Student: This site mixes exposed hydrophobic side chains with many arginines. How can a binder cover the greasy parts while accommodating all that positive charge?

The target is an actinomycete deazaflavin-dependent oxidoreductase: MQPQDYSARTAYRPPKRLYARLNRLIGVPLARLGWTPSDVVSLEVRGRSSGRTRSTPVVLARYEGATYVVSLAGEAQWVRNVRADGGRAVLRRRKPVEVILEELPVAERAPILAAYLHQSARRGGDDAAAGQARNYFGLAGTATLEDFAAIADRYPVFRVRRLA

The starting 82-residue minibinder is: MTIEERQQKFADLVQEELEEDKSFKDDEDFDDNPDPPFDGNVPPPSQFVNLVVKAIAEALGLSEADQAELKEFLEKMVAQLQ

Computed backbone of the complex, before any changes:
Amino acid sequence: MQPQDYSARTAYRPPKRLYARLNRLIGVPLARLGWTPSDVVSLEVRGRSSGRTRSTPVVLARYEGATYVVSLAGEAQWVRNVRADGGRAVLRRRKPVEVILEELPVAERAPILAAYLHQSARRGGDDAAAGQARNYFGLAGTATLEDFAAIADRYPVFRVRRLA
Amino acid sequence: MTIEERQQKFADLVQEELEEDKSFKDDEDFDDNPDPPFDGNVPPPSQFVNLVVKAIAEALGLSEADQAELKEFLEKMVAQLQ
């Protein structure tokens, strides 16, 4: 199966290829300089076939004192790479932090997805919240935790732990 | 570090990332559709820049004057990446 049709796996509508590329080309340097909010970092993962490392910017979700990474696009290549490497990754905002990304069971994802949306909406302002709920999750701006639970199986969520 | 020095380091890192992006172009382990932290939702480039400036201003506590300067800087960088 070719996993390049992200819309078939989640409701997320990724930006056009040019803007997604600009987001990465700008976002990684911003994170490396620490010119980002503390929840915006660079995620470095090793390619499962090539062994090469590639950086991509991500937004961390915080919930009940723990930190998480969410994949809006579902089973993206970085998700597959992380799974193949035992959850190993590096989070970088100025300084690298070696971590293990531990994937959450479906039943535990809904509160984290809601927290992710809330954090992202604050950055975009109140007017953006309903649009982001729709564009990220296919949900109304008034979505409840039950609504998030109903779609949670499509969105991988990882808990961040420092490498012991 | 001055604002100008920070902007130059940013420009250098963008160039470095651009060269790495070219080297990954045909890499089947990666694609161009990762989840972006600054959701563009396909807006005009000026709206993308505005979202980025807002995020940085919040993180660093920038004045309105610094935000305007950053916006102009980022608009020039985005134009060069076309």
């Amino acid at each position: 199966m070719q996993p390049q049709d992200y819309s078939a796996r989640t409701a997320y509508r990724p930006p056009k290829r040019l803007y997604a590329r600009l987001n990465r080309l700008i976002g990684v340097p911003l994170a490396r300089l620490g010119w980002t909010p503390s929840d915006v970092v660079s995620l470095e993962v090793r390619g499962r076939s090539s062994g090469r490392t590639r950086s991509t910017p991500v937004v961390l979700a915080r919930y009940e004192g723990a930190t998480y990474v969410v994949s809006l696009a579902g089973e993206a290549q970085w998700v597959r790479n992380v799974r193949a490497d035992g959850g190993r990754a590096v989070l970088r905002r100025r300084k690298p932090v070696e971590v293990i990304l531990e994937e959450l069971p479906v039943a535990e994802r809904a509160p984290i997805l809601a927290a992710y949306l809330h954090q992202s909406a604050r950055r975009g302002g109140d007017d953006a919240a309903a649009g982001q709920a729709r564009n990220y999750f296919g949900l109304a701006g008034t979505a409840t935790l039950e609504d998030f639970a109903a779609i949670a199986d499509r969105y991988p969520v990882f808990r961040v732990r420092r490498l012991a | 570090m001055t604002i100008e020095e920070r902007q130059q380091k940013f420009a250098d890192l963008v160039q470095e990332e651009l060269e790495e992006d070219k080297s990954f172009k045909d890499d089947e382990d990666f694609d161009d559709n990762p989840d972006p932290p600054f959701d563009g939702n396909v807006p005009p480039p000026s709206q993308f820049v505005n979202l980025v400036v807002k995020a940085i201003a919040e993180a660093l506590g920038l004045s309105e004057a610094d935000q305007a300067e950053l916006k102009e800087f980022l608009e020039k960088m985005v134009a060069q990446l076309q």

Tutor: We can compare mutations, always made in the binder, against the current lead. Every structure and outcome here is a computed prediction, not an assay measurement.

Student: What about Asp35Ile, Gly40Glu and Pro43Lys? Asp35 hydrogen-bonds to the backbone of target Leu72 and Ala73, Pro43's backbone bonds to target Tyr19, and Gly40 has no lasting contact.

Tutor: The variant comes out behind in the prediction. It has no reliable placement on the target, so contacts cannot explain why.

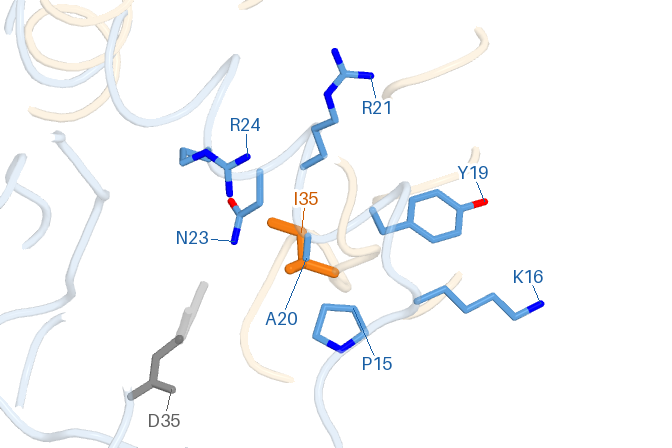
Asp35Ile, overlaid on the earlier pose near target Tyr19, Asn23 and Arg24, with the old side chain gray, the new orange and the target blue. In every panel, a dashed line is a polar contact in that particular model; the text goes by what most predictions agree on, which may be fewer bonds.

Student: Asp21Ala, Asp29Glu and Asp32Gln? Asp21 forms salt bridges with target Arg21 and Arg24, Asp29 hydrogen-bonds to the target's Ser49–Ser50 loop, and Asp32 grazes target Ala20 and Arg24.

Tutor: Predicted affinity is lower. The binder shifts and Glu29 pairs with target Arg54, but Ala21 cannot form salt bridges, and binder Glu16 loses target Arg32. Those losses may outweigh the gain.

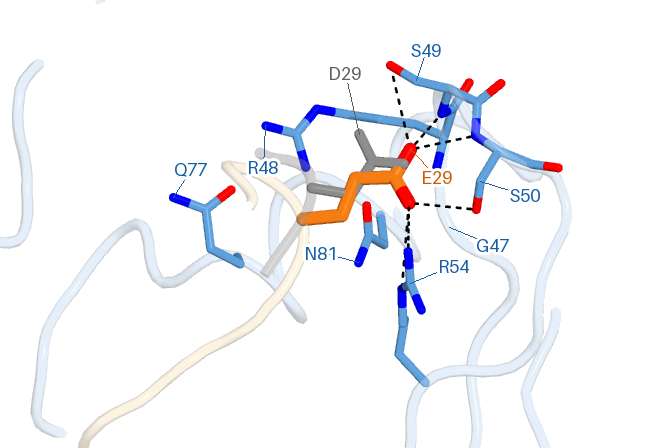
Asp29Glu with target Ser49, Ser50 and Arg54.

Student: Asp31His, Asp32Ser and Asn33Met? Asp31 rests on target Gln77, while the others only brush the target.

Tutor: This underperforms in silico, and its position is uncertain. Removing acids beside an arginine-rich surface is a possible cause.

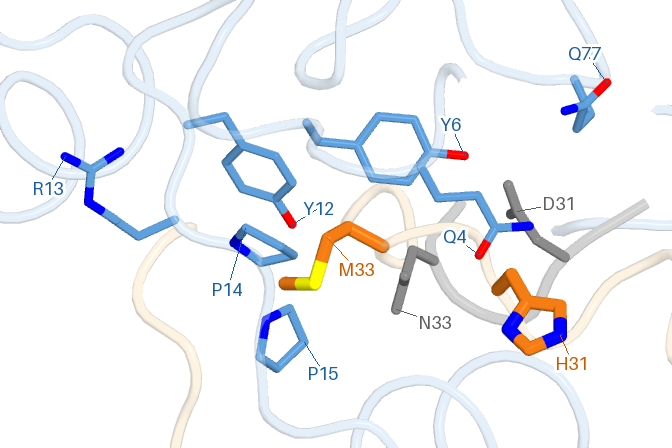
Asn33Met and Asp31His, overlaid on the earlier pose near target Tyr12, Pro14 and Gln77.

Student: Arg6Tyr, Phe24Met and Phe38Val? These contact target Trp35, Arg52 and Leu30 respectively, and Phe38's backbone bonds to target Asn23.

Tutor: It is expected to be a weaker binder. Tyr6 keeps target Trp35 and Met24 moves to target Arg54, but Val38 loses both contacts, perhaps being too small to anchor the loop.

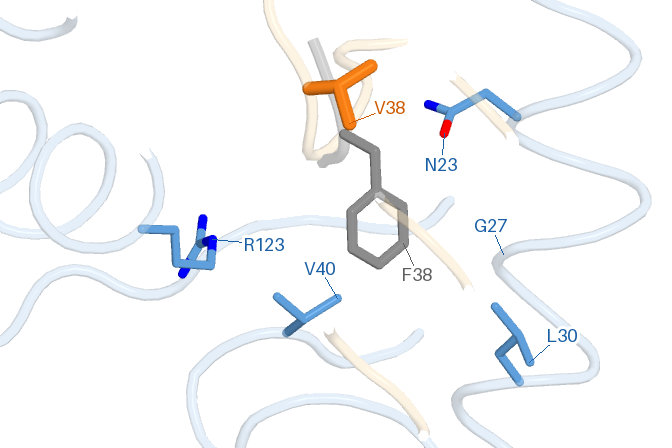
Phe38Val with target Asn23, Leu30 and Val40.

Student: Arg6Ser, Glu16Trp and Asp21Gln? Arg6 lies against target Trp35, Glu16 pairs with target Arg32, and Asp21 with target Arg21 and Arg24.

Tutor: Predicted affinity falls. Ser6 still touches target Trp35, Trp16 finds no stable partner, and neutral Gln21 merely leans on target Arg24. The missing salt bridges probably matter.

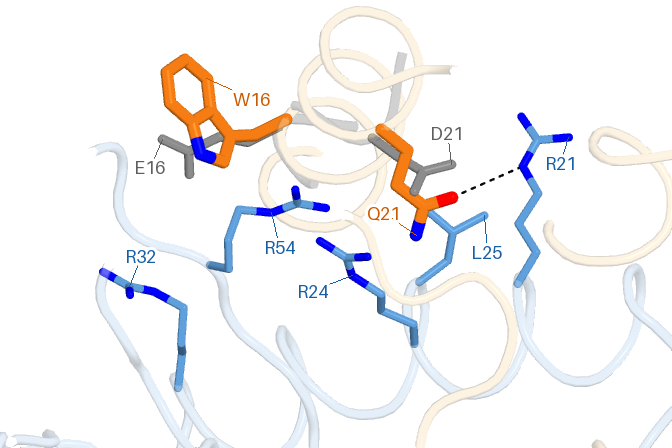
Asp21Gln and Glu16Trp with target Arg21, Arg24 and Arg32.

Student: Asp27Ser, Pro37Met and Val42Ile? Asp27 skims target Ser50 and Arg52, Pro37 meets target Asn23, Val40 and Pro57, and Val42 sits on target Pro15.

Tutor: The prediction is about level, so the starting design stays. Ser27 loses contact, Met37 adds target Gly27 and a backbone bond to Asn23, and Ile42 adds target Tyr19. Extra contact need not bring a net gain.

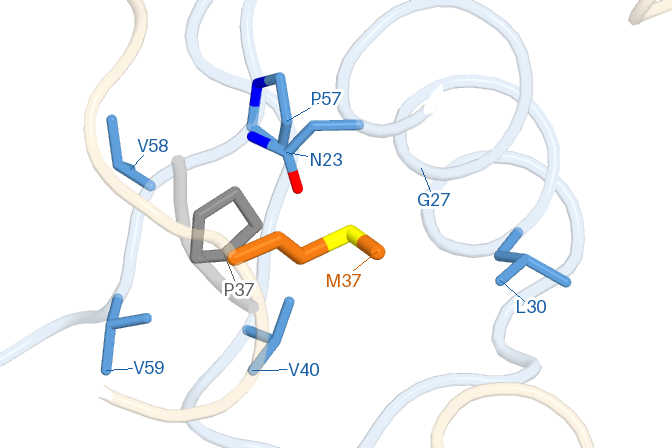
Pro37Met with target Asn23, Gly27, Val40 and Pro57.

Student: Asp21Glu, Asp35Ile and Ala59Gln? Asp21 pairs with target Arg21 and Arg24, Asp35 bonds to the target backbone at Leu72 and Ala73, and Ala59 touches target Thr36.

Tutor: This comes out ahead in the prediction and becomes the current lead. Glu21 keeps a salt bridge to target Arg21, Ile35 settles on target Val58, and Gln59 has no consistent partner. Retaining charge while adding hydrophobic packing may help. Asp35Ile also appeared in the first trial, so its companions evidently matter.

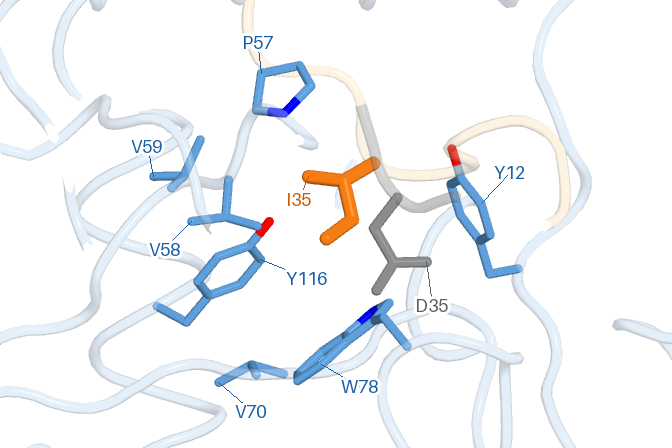
Asp35Ile with target Pro57, Val58 and Val59.

Student: Glu17Lys, Asp32Glu and Phe48Ile? Glu17 lies across target Leu25, Val28 and Pro29, Asp32 grazes target Tyr6 and Arg24, and Phe48 currently lacks a steady contact.

Tutor: The variant underperforms in silico. The binder moves, with Lys17 bonding to target Ser55 and Ile48 reaching target Leu22, but binder Asp27 loses its salt bridge to target Arg52. A positive charge may suit these arginine-rich surroundings poorly.

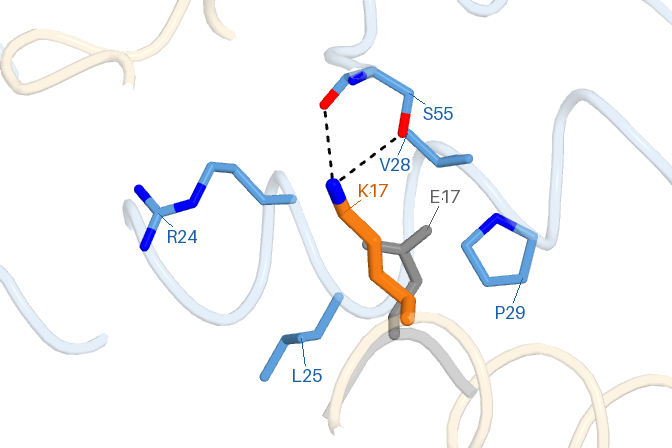
Glu17Lys with target Arg24, Leu25 and Ser55.

Student: Glu17Trp and Phe30Pro? Glu17 covers that same patch, and Phe30 contacts target Val45, Gly47 and Arg54.

Tutor: Predicted affinity is far lower, with no trustworthy binding arrangement. Tryptophan might crowd the target helix, or proline might distort the binder's loop.

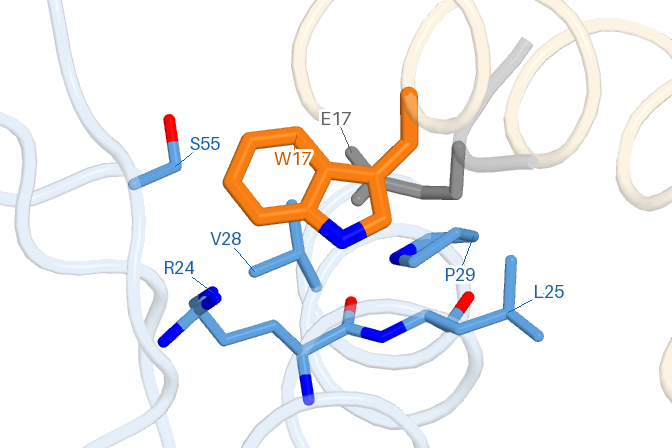
Glu17Trp with target Leu25, Val28 and Pro29.

Student: Val14Asp and Ile35Tyr? Val14 sits against target Pro29, and Ile35 against target Val58.

Tutor: This comes out far behind in the prediction, and its placement is doubtful. Burying aspartate against a nonpolar ring would be costly, though tyrosine's bulk could also contribute.

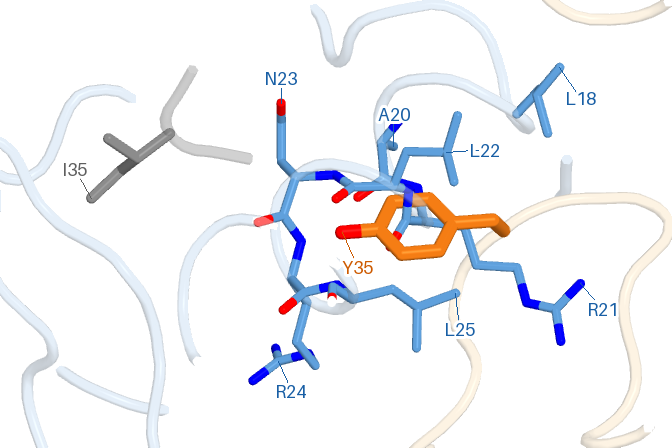
Ile35Tyr, overlaid on the earlier pose near target Ala20, Asn23 and Arg24.

Student: Phe10Leu and Pro45Leu? Phe10 spans target Ile26, Pro29, Leu30, Leu33 and Trp35, while Pro45 has no regular partner in the current lead.

Tutor: The variant is expected to be a much stronger binder, and it becomes the current lead. Leu10 touches just target Leu30 and Leu33, Leu45 packs against target Tyr19, and binder Gln59 hydrogen-bonds to target Arg93. A smaller residue may seat the first helix better, or Leu45 may anchor the second; this trial cannot separate them.

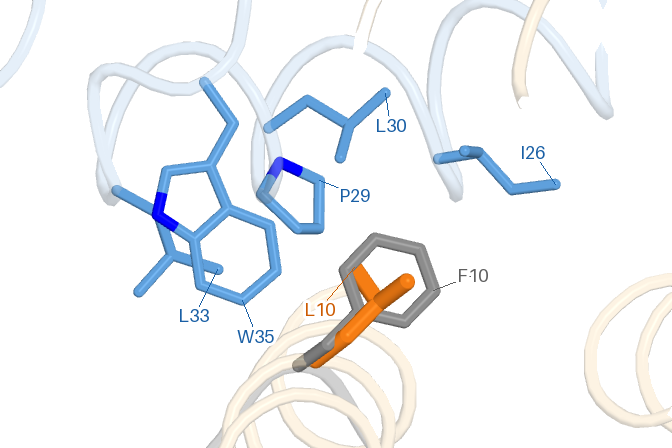
Phe10Leu with target Leu30, Leu33 and Trp35.

Student: Ser23Pro, Leu45Gly and Leu81Met? Ser23 hydrogen-bonds to target Arg52, Leu45 covers target Tyr19, and Leu81 meets target Arg21, Leu22 and Leu25.

Tutor: It underperforms badly in silico, without a dependable pose. Proline removes a hydroxyl and glycine a hydrophobic side chain, and both can destabilize helices, so several causes are plausible.

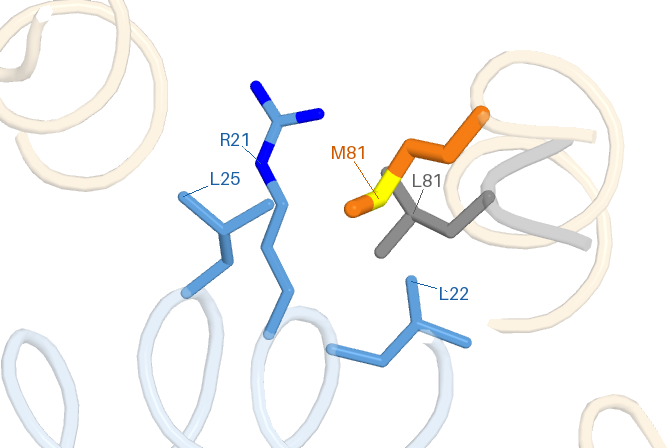
Leu81Met with target Arg21, Leu22 and Leu25.

Student: Leu13Phe and Glu21Arg? Leu13 nestles against target Pro29 and Leu33, and Glu21 pairs with target Arg21.

Tutor: Predicted affinity drops sharply, and the binder's location is unclear. Arginine facing arginine would likely repel, and phenylalanine may be too bulky.

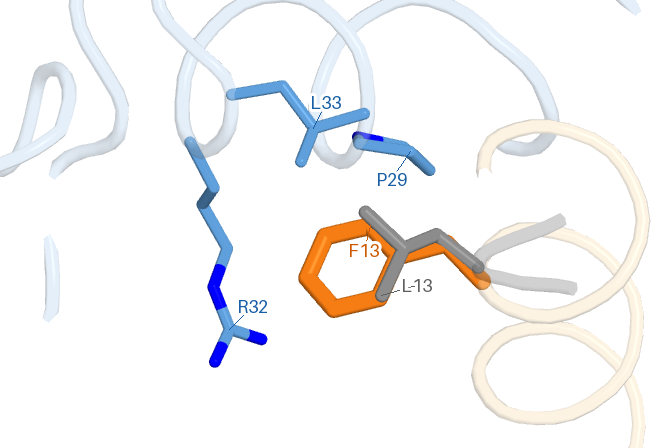
Leu13Phe with target Pro29, Arg32 and Leu33.

Student: Arg6Leu, Glu17Ala and Asp31Gln? Arg6 touches target Trp35, Glu17 spans target Leu25, Val28 and Pro29, and Asp31 hydrogen-bonds with target Arg24 and Gln77.

Tutor: This comes out behind in the prediction. Leu6 keeps target Trp35, but Ala17 reaches only target Leu25, and Gln31 scarcely meets target Gln77. Lost packing and hydrogen bonds could both contribute.

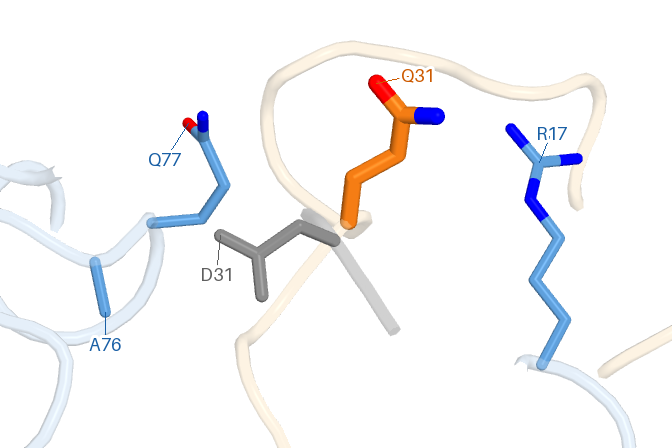
Asp31Gln with target Arg17, Ala76 and Gln77.

Student: Leu45Asn, Val78Ala and Leu81Gln? These cover target Tyr19, Leu22 and Leu25, and Leu81's backbone bonds to target Arg21.

Tutor: It is expected to be a far weaker binder, with no convincing pose. Smaller or polar side chains probably cover this greasy helix face poorly.

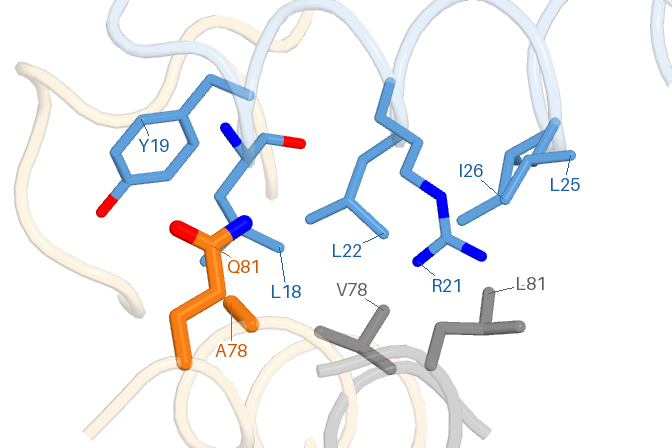
Leu81Gln and Val78Ala, overlaid on the earlier pose near target Leu22 and Leu25.

Student: Asp27Glu, Pro34Gly and Ala55Thr? Asp27 pairs with target Arg52, Pro34 touches target Pro57, and Ala55 touches target Pro37.

Tutor: This outperforms the current lead in silico and replaces it. Glu27 and Thr55 make only glancing contacts, but Gly34's backbone bonds to target Tyr12. The binder shifts, pairing its Glu20 with target Arg54 and its Glu21 with target Arg24. Glycine's flexibility may permit this, though no mutation is isolated.

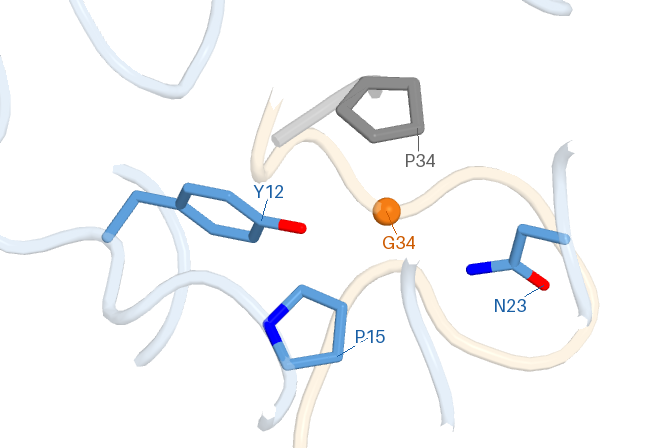
Pro34Gly with target Tyr12, Pro15 and Asn23, the old binder overlaid on the new pose.

Student: Leu10Arg, Glu20Asp and Asp32Tyr? Leu10 packs against target Leu30 and Leu33, Glu20 pairs with target Arg54, and Asp32 rests on target Pro14.

Tutor: Predicted affinity is much lower, and no credible pose emerges. Placing a charge among leucines is a likely problem, though the shorter acid or bulky tyrosine may add to it.

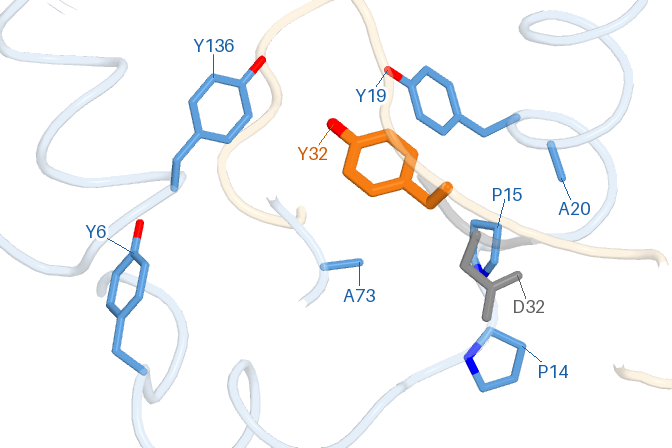
Asp32Tyr with target Pro14, Pro15 and Tyr19.

Student: Which design is best overall?

Tutor: The one carrying Phe10Leu, Asp21Glu, Asp27Glu, Pro34Gly, Asp35Ile, Pro45Leu, Ala55Thr and Ala59Gln. It comes out far ahead of the start in the prediction, with a confidently modelled interface.

Its sequence is: MTIEERQQKLADLVQEELEEEKSFKDEEDFDDNGIPPFDGNVPPLSQFVNLVVKTIAEQLGLSEADQAELKEFLEKMVAQLQ

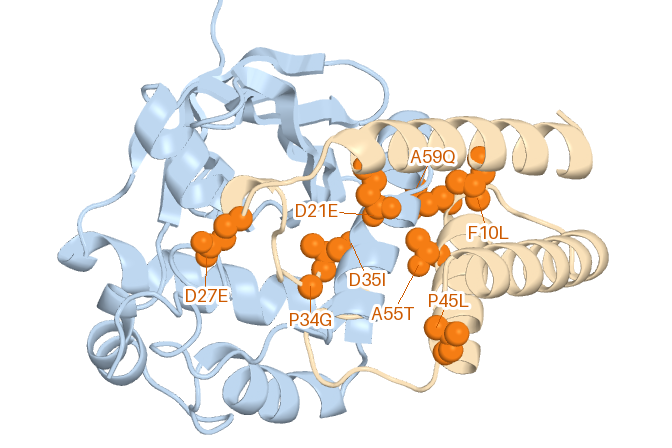
The final complex, with the target pale blue, the binder pale orange and side chains differing from the start as orange spheres.

Student: So what does this target want?

Tutor: The predictions favor aliphatic side chains along its hydrophobic helices. Binder Leu10, Leu13 and Val14 cover target Pro29, Leu30 and Leu33; binder Leu45 covers target Tyr19; and binder Val78 and Leu81 cover target Leu22. In the loop, binder Ile35 meets target Pro57 and Val58.

Around that packing, they favor acids facing arginines: binder Glu16 and Glu17 at target Arg32, Glu21 at target Arg21 and Arg24, and Glu20 and Asp29 at target Arg54. Binder Ser23, Glu28, Asp31 and the Gly34 backbone add hydrogen bonds.

They disfavor charge at binder positions 10 and 14, small or polar residues at 45 and 78, aromatic bulk at 13, 17 and 35, and losing the acids at 17, 21 and 31. Because the mutations came in groups, each preference remains an inference.